# A helical minibinder against a Deinococcus YopX domain protein

The starting design is a 79-residue minibinder that rests its first two helices, and the loop between them, on strands and loops of a YopX protein domain-containing protein from Deinococcus.

Target sequence: MGTFDILVIPQRCEQCRNIVENRYQFKYGTPWQKEFSLGDDVNWEGNPIRWNGRPIPGLIVADAEIEPYPDCKFEYESSVIYIDNGKFIGAGRNSGRFQFGQDDYALPIESYRPLQFEEATQGVSE

Starting design: NLASLFFLADMAEGIYQSLGNPGKFSLKEAKVMLRVVERIIKLLEEIRKEDPNNEDVKKGLKKFEEAKKELEEQIKKMQ

Backbone model:
Amino acid sequence: MGTFDILVIPQRCEQCRNIVENRYQFKYGTPWQKEFSLGDDVNWEGNPIRWNGRPIPGLIVADAEIEPYPDCKFEYESSVIYIDNGKFIGAGRNSGRFQFGQDDYALPIESYRPLQFEEATQGVSE
Amino acid sequence: NLASLFFLADMAEGIYQSLGNPGKFSLKEAKVMLRVVERIIKLLEEIRKEDPNNEDVKKGLKKFEEAKKELEEQIKKMQ
Repeated sequence: MGTFDILVIPQRCEQCRNIVENRYQFKYGTPWQKEFSLGDDVNWEGNPIRWNGRPIPGLIVADAEIEPYPDCKFEYESSVIYIDNGKFIGAGRNSGRFQFGQDDYALPIESYRPLQFEEATQGVSE
Repeated sequence: NLASLFFLADMAEGIYQSLGNPGKFSLKEAKVMLRVVERIIKLLEEIRKEDPNNEDVKKGLKKFEEAKKELEEQIKKMQ
């Protein structure tokens, strides 16, 4: 069983400023260790028992991990992939706006309410 | 709508990083990116109606309108 797929996107590296092919590992869908490009469809082939998550309509965000670029070793602490109606449209840093639980492979953006936002409105720790 | 702006910042930045060299896209990729950029522009224009003096929205519109022009030119060259 493959554990993840890879979305390959040409992007400007934040550290070295070169245009590189960033590689984002993700588990949303049916991972088969396949490589995907922008505009490709998320893979939902096979028995639904093997699916990580389920198809979510509209604009969604999936949990991801960027591979360090070999030359400059740059990586984000946390990464995401953006998907629109089942098609890969982008990827980038997760600056803390999206929080994925252990079984949350993807989240709908329109209805998502981050826990950090609720904590910021209710309390002061010091 | 502030919640929409909260999530838009990370998404727009990530997508804009992909636009760093539109000449690296295939024709299929460029067309997908053009549709995405047009959707982002539309969303930013809706936010501007509610917050007309937001500098982040103004900067975003400028960036994505420029990206749209570059993508349109690249698609023309490939066709």

On binder helix 1, Phe7 and Met11 lie against hydrophobic target side chains, and Asp10 forms a salt bridge with target Arg97. The binder's loop sets Phe25 against target Pro10 and Leu38, while helix 2 pairs Arg39 with target Asp84.

All structures and outcomes here are computed predictions, unverified by experiment. Each candidate is compared with the working design, meaning the best one so far.

## D10Y

Is there any binding benefit from D10Y?

Result: Neither benefit nor harm is predicted. Binder Asp10 hydrogen-bonds to target Ser95 and pairs with Arg97, whereas tyrosine only rests against Arg97. The binder shifts and brings its Ile15 onto target Tyr82 and Ile89, which may offset the lost polar contacts. The mutation is not kept.

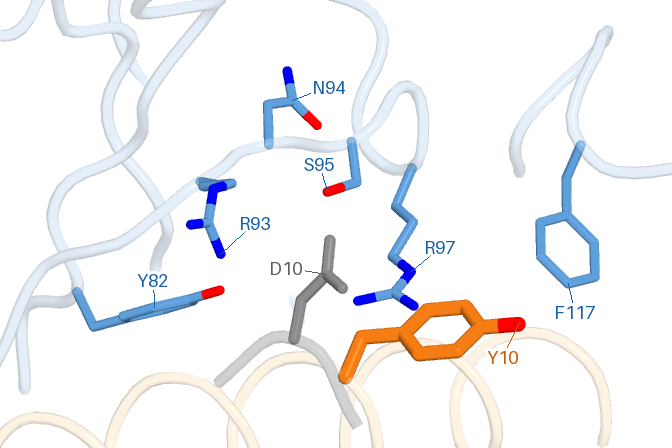
D10Y near target Ser95 and Arg97, with the old side chain in gray, the new one in orange and target residues in blue. These views use one predicted model apiece and draw its polar contacts as dashes; some don't hold up in repeat predictions, and the text doesn't count them.

## F7L

Does binding rise after F7L?

Result: No, predicted binding stays flat. Binder Phe7 touches target Phe98, Ile109, Tyr112 and Pro114, and leucine retains only Phe98. Giving up that packing at no evident cost suggests the ring brings little net benefit. The working design is unchanged.

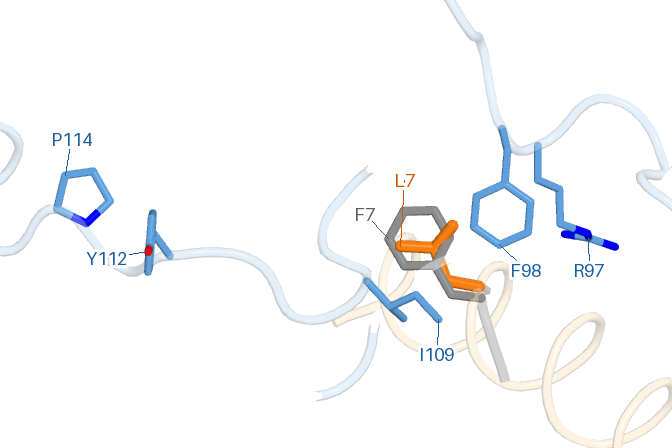
F7L beside target Phe98, Ile109, Tyr112 and Pro114.

## S18T

What does S18T do to the strength of the complex?

Result: Nothing notable, as modelled. Threonine preserves the hydrogen bond from binder Ser18 to target Gln11 and, with an extra methyl group, also reaches Ile9. That addition appears insufficient here, and serine stays.

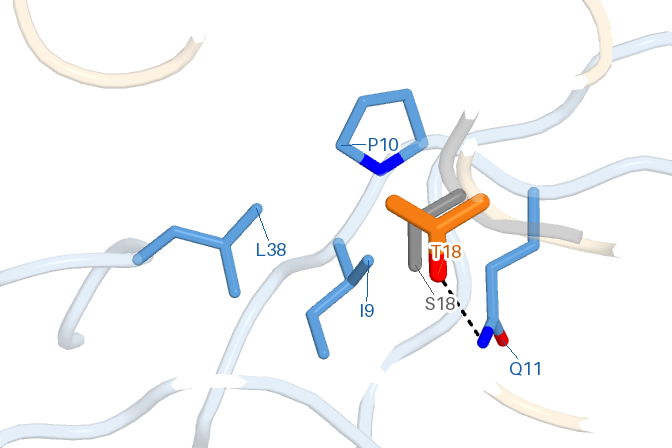
S18T with target Ile9 and Gln11.

## A3L

What happens to binding when the binder carries A3L?

Result: Binding is expected to stay level. Binder Ala3 only grazes target Arg113, while the longer leucine lies against Arg113 and Phe117. These contacts may be too peripheral to matter, and the mutation is dropped.

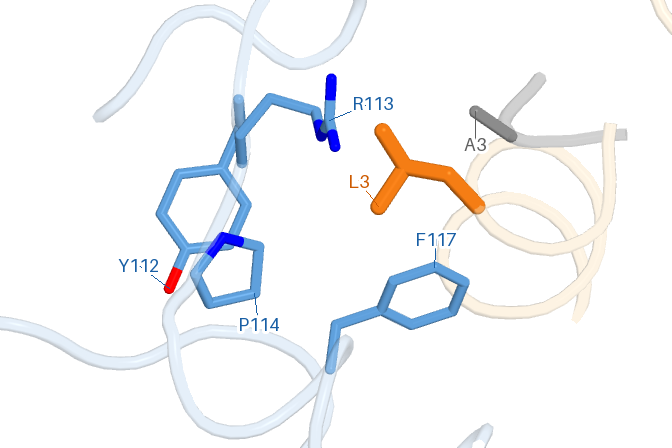
A3L near target Arg113 and Phe117.

## F7A

How would binding shift if the binder took on F7A?

Result: It is predicted to strengthen. Binder Ala7 still touches target Phe98 and Tyr112 but gives up Ile109 and Pro114. Binder Leu8 now meets target Ile109, and binder Asp10 trades its bonds to target Ser95 for packing on Phe98 and a backbone hydrogen bond to Tyr82. Removing the ring may let helix 1 settle more comfortably. F7A enters the working design.

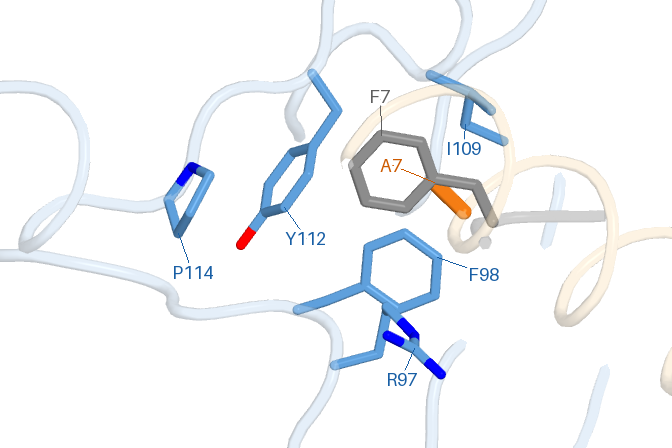
F7A among target Phe98, Ile109, Tyr112 and Pro114.

## S18T on the F7A design

With F7A in place, is there any benefit from S18T?

Result: Yes, a predicted benefit. Binder Ser18 now hydrogen-bonds to target Gln11 and the backbone of Ala91. Threonine keeps the Ala91 bond, loses Gln11 and nestles against target Ile9, Leu38 and Gly90, while binder Ile15 gains target Tyr82. F7A has apparently changed the surroundings enough to make the extra methyl useful. S18T is carried forward.

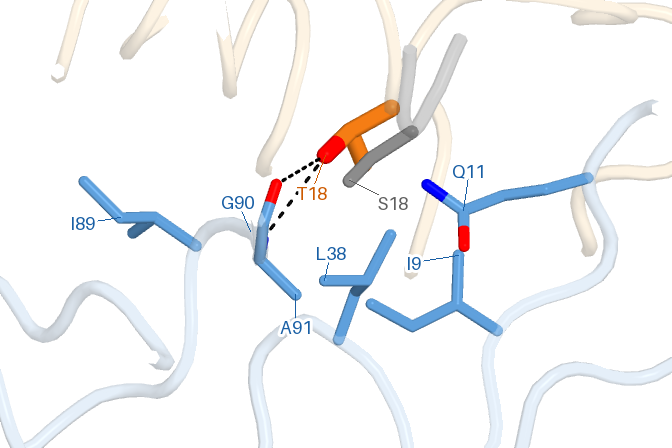
S18T with target Ile9, Leu38, Gly90 and Ala91.

## N21Q

Does binding rise after N21Q?

Result: No, it falls in the prediction. In the binder's loop, Asn21 and the longer glutamine both touch target Ile19. Binder Thr18 exchanges packing on target Ile9 for a hydrogen bond to Gln11, but the contacts do not clearly explain the decline. Asparagine stays.

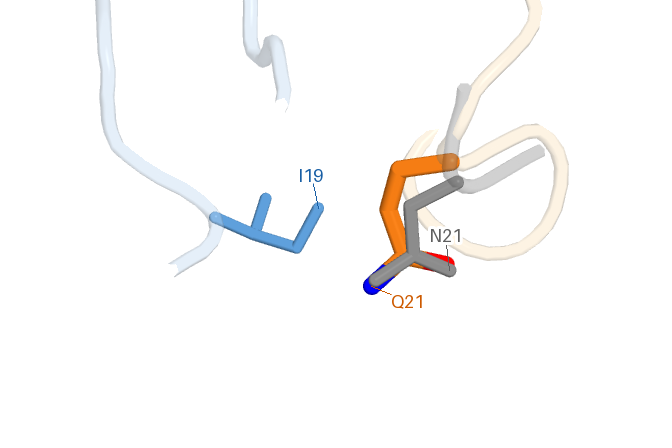
N21Q beside target Ile19.

## G14I

What does G14I do to the strength of the complex?

Result: It greatly weakens the modelled complex. Binder Gly14, on helix 1, skims target Tyr82, Ala91 and Gly92. Isoleucine reaches target Ile9, but the pose moves, separating binder Ala7 from target Tyr112 and binder Leu8 from target Ile109. There is probably no room for a bulky side chain where the helix passes so close. Glycine is retained.

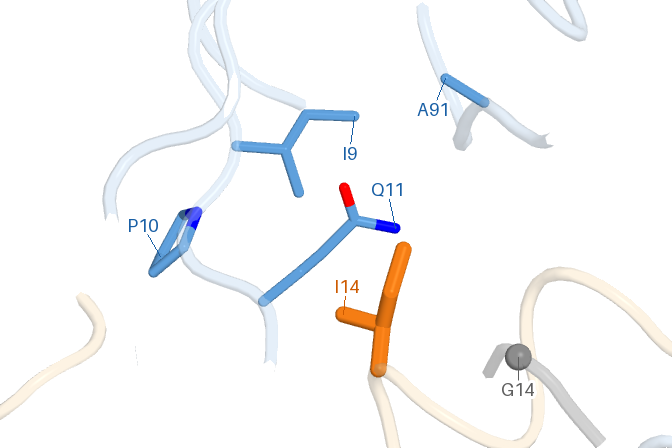
G14I near target Ile9 and Ala91, with the old binder laid onto the new pose.

## D10Q

What happens to binding when the binder carries D10Q?

Result: Predicted binding deteriorates sharply. Neutral glutamine hydrogen-bonds to target Asn94 and the backbone of Arg97, but cannot keep the salt bridge made by binder Asp10. Binder Arg39 also loses its pairing with target Glu110. Charge seems valuable in this pose; D10Y may have escaped the cost because that earlier design shifted and found other packing. Aspartate stays.

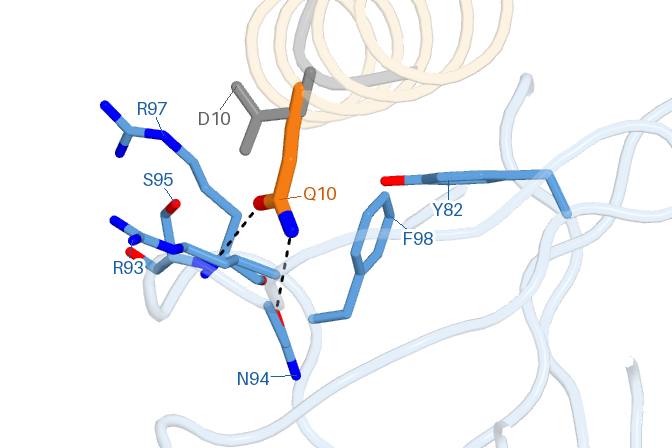
D10Q with target Tyr82, Asn94, Arg97 and Phe98.

## M11A

How would binding shift if the binder took on M11A?

Result: It is expected to weaken greatly. Binder Met11 spans target Leu59, Tyr82 and Ile109. Alanine cannot reach Leu59, and binder Arg39 loses touch with it too. The short side chain probably leaves this hydrophobic patch underfilled, and the working design keeps methionine.

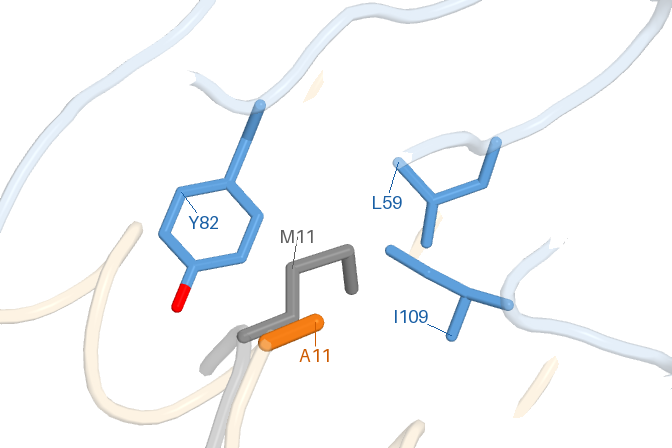
M11A facing target Leu59, Tyr82 and Ile109.

## R39E

Is there any binding benefit from R39E?

Result: None; it is a predicted liability. Binder Arg39 lies on target Leu59 and forms salt bridges with Asp84 and Glu110. Glutamate makes no lasting contact and the pose shifts, plausibly because those acidic target residues repel it. The candidate is set aside.

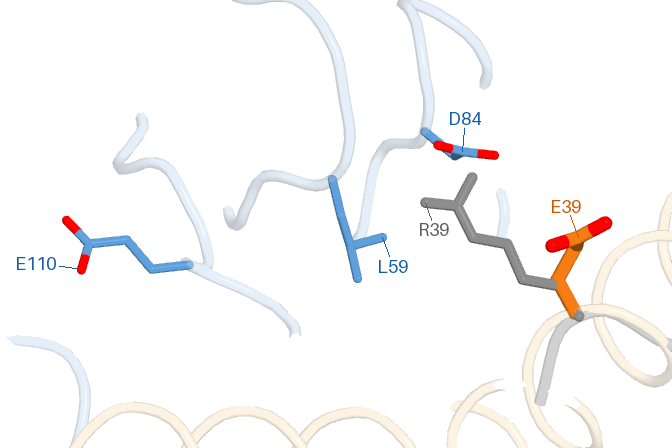
R39E near target Leu59, Asp84 and Glu110.

## F25L

Does binding rise after F25L?

Result: No, computed binding falls steeply. Binder Phe25 rests on target Leu38, whereas leucine only brushes Leu38 and Pro10. Binder Thr18 also loses target Gly90 and Ala91, and binder Ile15 loses target Tyr82. The loop's aromatic ring may therefore brace the end of helix 1. Phenylalanine remains.

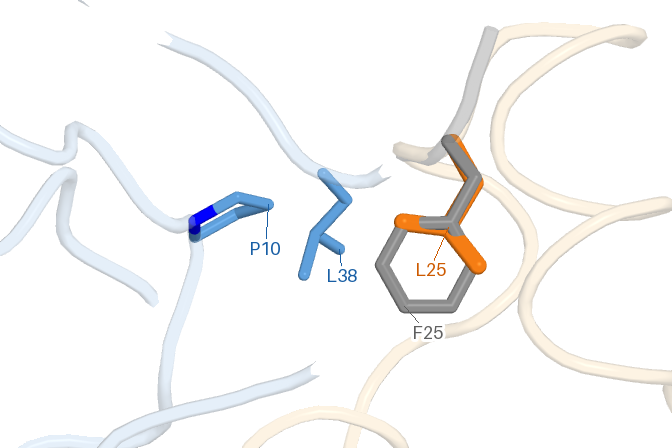
F25L beside target Pro10 and Leu38.

## E29Q

What does E29Q do to the strength of the complex?

Result: It strengthens the modelled complex. Binder Glu29, on helix 2, hardly reaches target Ser37 and Leu38, but glutamine hydrogen-bonds to the Leu38 backbone. An amide can donate a hydrogen bond where a carboxylate cannot, which may explain the gain. Binder Met33 also picks up target Ile89, although binder Thr18, Asn21 and Lys28 lose contacts with target Ile9, Ile19 and Asp40, respectively. E29Q joins F7A+S18T in the working design.

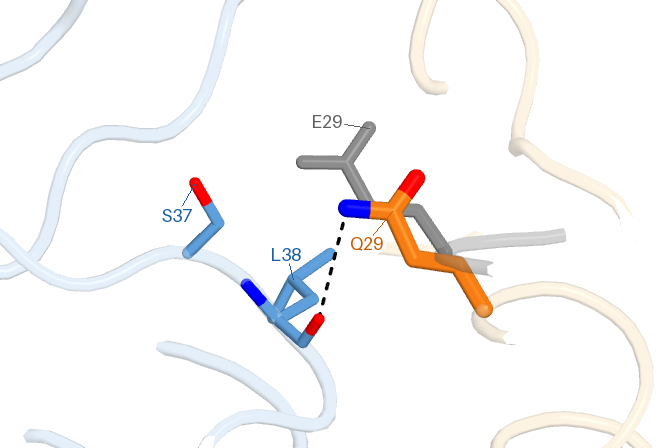
E29Q with target Ser37 and Leu38.

## A12G

What happens to binding when the binder carries A12G?

Result: Binding is predicted to deteriorate. Neither residue at binder position 12 holds a contact with the target, so the interface offers no explanation. Glycine's flexibility may destabilize helix 1. Alanine is kept.

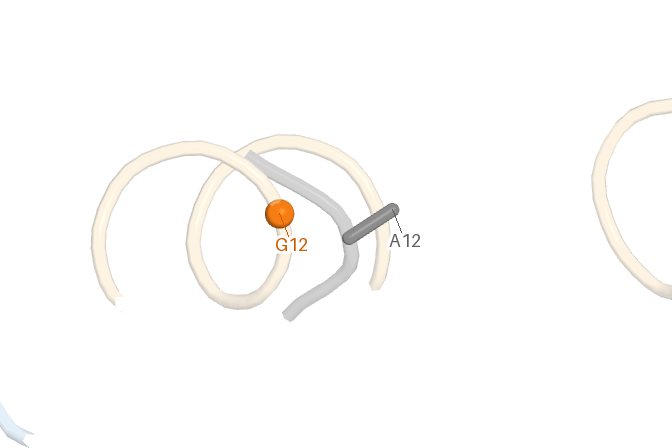
A12G, with no target residue close enough to be drawn.

## A7V

How would binding shift if the binder took on A7V?

Result: It would weaken markedly, by prediction. Valine keeps alanine's contacts with target Phe98 and Tyr112 and adds Pro114. Despite new hydrogen bonds elsewhere, binder Leu8 leaves target Ile109 and binder Asp10 leaves target Phe98, undoing gains that came with F7A. Taken with phenylalanine and leucine, this suggests that side chains larger than alanine hinder the seating of helix 1. Alanine stays.

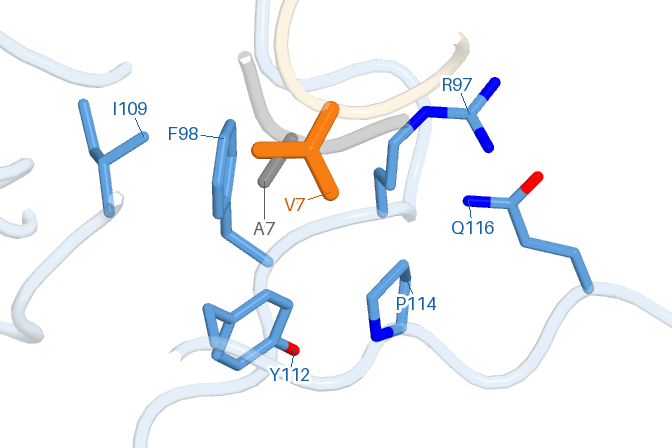
A7V among target Phe98, Tyr112 and Pro114.

## I15Q

Is there any binding benefit from I15Q?

Result: None; the predicted cost is large. Binder Ile15 covers target Tyr82 and Ile89. Glutamine instead hydrogen-bonds to the Ile89 backbone, the pose changes, and binder Asp10 no longer lies against target Arg97 and Phe98. A polar bond seems a poor substitute for hydrophobic packing here. The mutation is dropped.

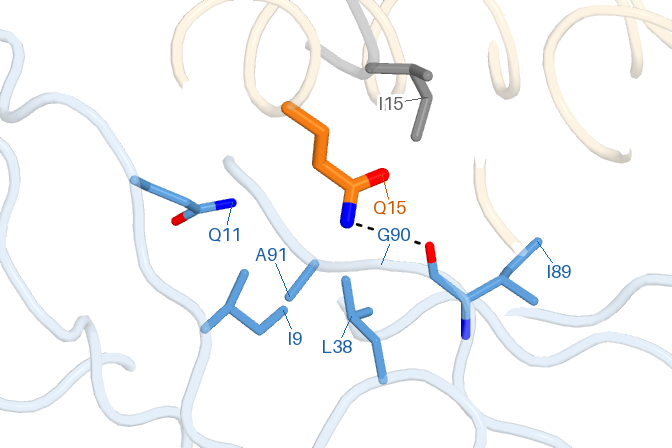
I15Q near target Ile89 and Gly90, with the old binder overlaid on the new pose.

## I15Y

Does binding rise after I15Y?

Result: No, it is predicted to fall sharply. Tyrosine loses isoleucine's hold on target Ile89 and scarcely meets Tyr82. New contacts from binder Gln17, Thr18 and Asn21 do not compensate. Shape probably matters as well as polarity, with a long, flat ring fitting worse than a compact, branched chain. Isoleucine remains.

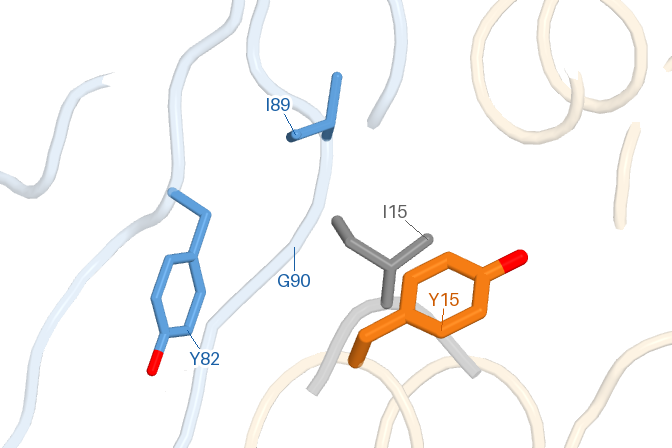
I15Y with target Tyr82, Ile89 and Gly90.

## T18L

What does T18L do to the strength of the complex?

Result: It severely weakens the computed complex. Binder Thr18 fits against target Leu38 and Gly90 and bonds to the Ala91 backbone. Leucine, larger and lacking a hydroxyl, meets target Pro10 and Ile19 instead. The binder shifts, and its Ala7, Leu8 and Asp10 each lose packing, suggesting that a misfit here disturbs much of the helix. Threonine stays.

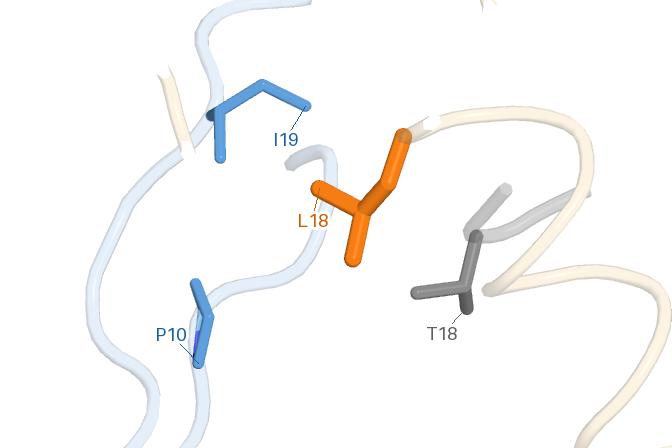
T18L beside target Pro10 and Ile19, with the old binder laid onto the new pose.

## N21P

What happens to binding when the binder carries N21P?

Result: Predicted binding holds level. Binder Asn21 by now only grazes target Pro10, and proline is similarly loose against Arg12 and Ile19. The loop seems to tolerate the rigid residue without gaining from it. The working design is unchanged.

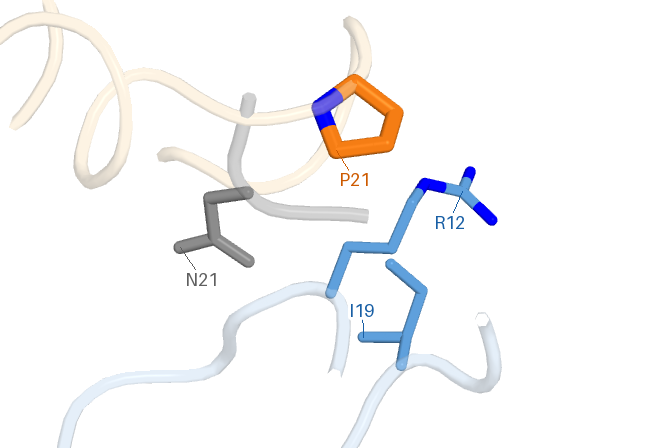
N21P near target Arg12 and Ile19, with the old binder overlaid on the new pose.

## F7A+S18T+E29Q

The best design overall carries F7A+S18T+E29Q. It is predicted to bind far better than the starting design, and its interface is modelled with confidence.

Final design: NLASLFALADMAEGIYQTLGNPGKFSLKQAKVMLRVVERIIKLLEEIRKEDPNNEDVKKGLKKFEEAKKELEEQIKKMQ

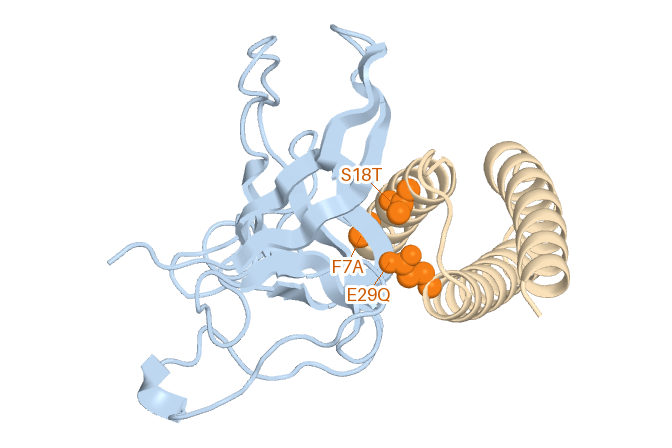
The whole final complex, with the target pale blue, the binder pale orange and the side chains of F7A+S18T+E29Q as orange spheres.

## What this target wants from a binder

The predictions favor a closely seated helix 1. That means small binder residues at position 7, where alanine faces target Phe98 and Tyr112, and at position 14, where glycine passes target Tyr82 and Ala91. Hydrophobic packing comes from binder Met11, long enough to reach target Leu59, and binder Ile15, shaped to fit target Tyr82 and Ile89. In the binder's loop, an aromatic Phe25 is preferred against target Leu38.

Around this core, the predictions favor complementary charges: binder Asp10 opposite target Arg97, and binder Arg39 opposite target Asp84 and Glu110. They also favor neutral polar residues that bond to the target's backbone, with binder Gln29 at target Leu38 and, once position 7 is alanine, binder Thr18 at target Ala91.

The binder changes they advise against are added bulk at positions 7, 14 and 18, trimming at 11 and 25, glutamine or tyrosine at 15, glutamine at 10 or 21, a negative charge at 39, and glycine within the helix at 12. A new contact is expected to help only if the rest of the interface stays well seated.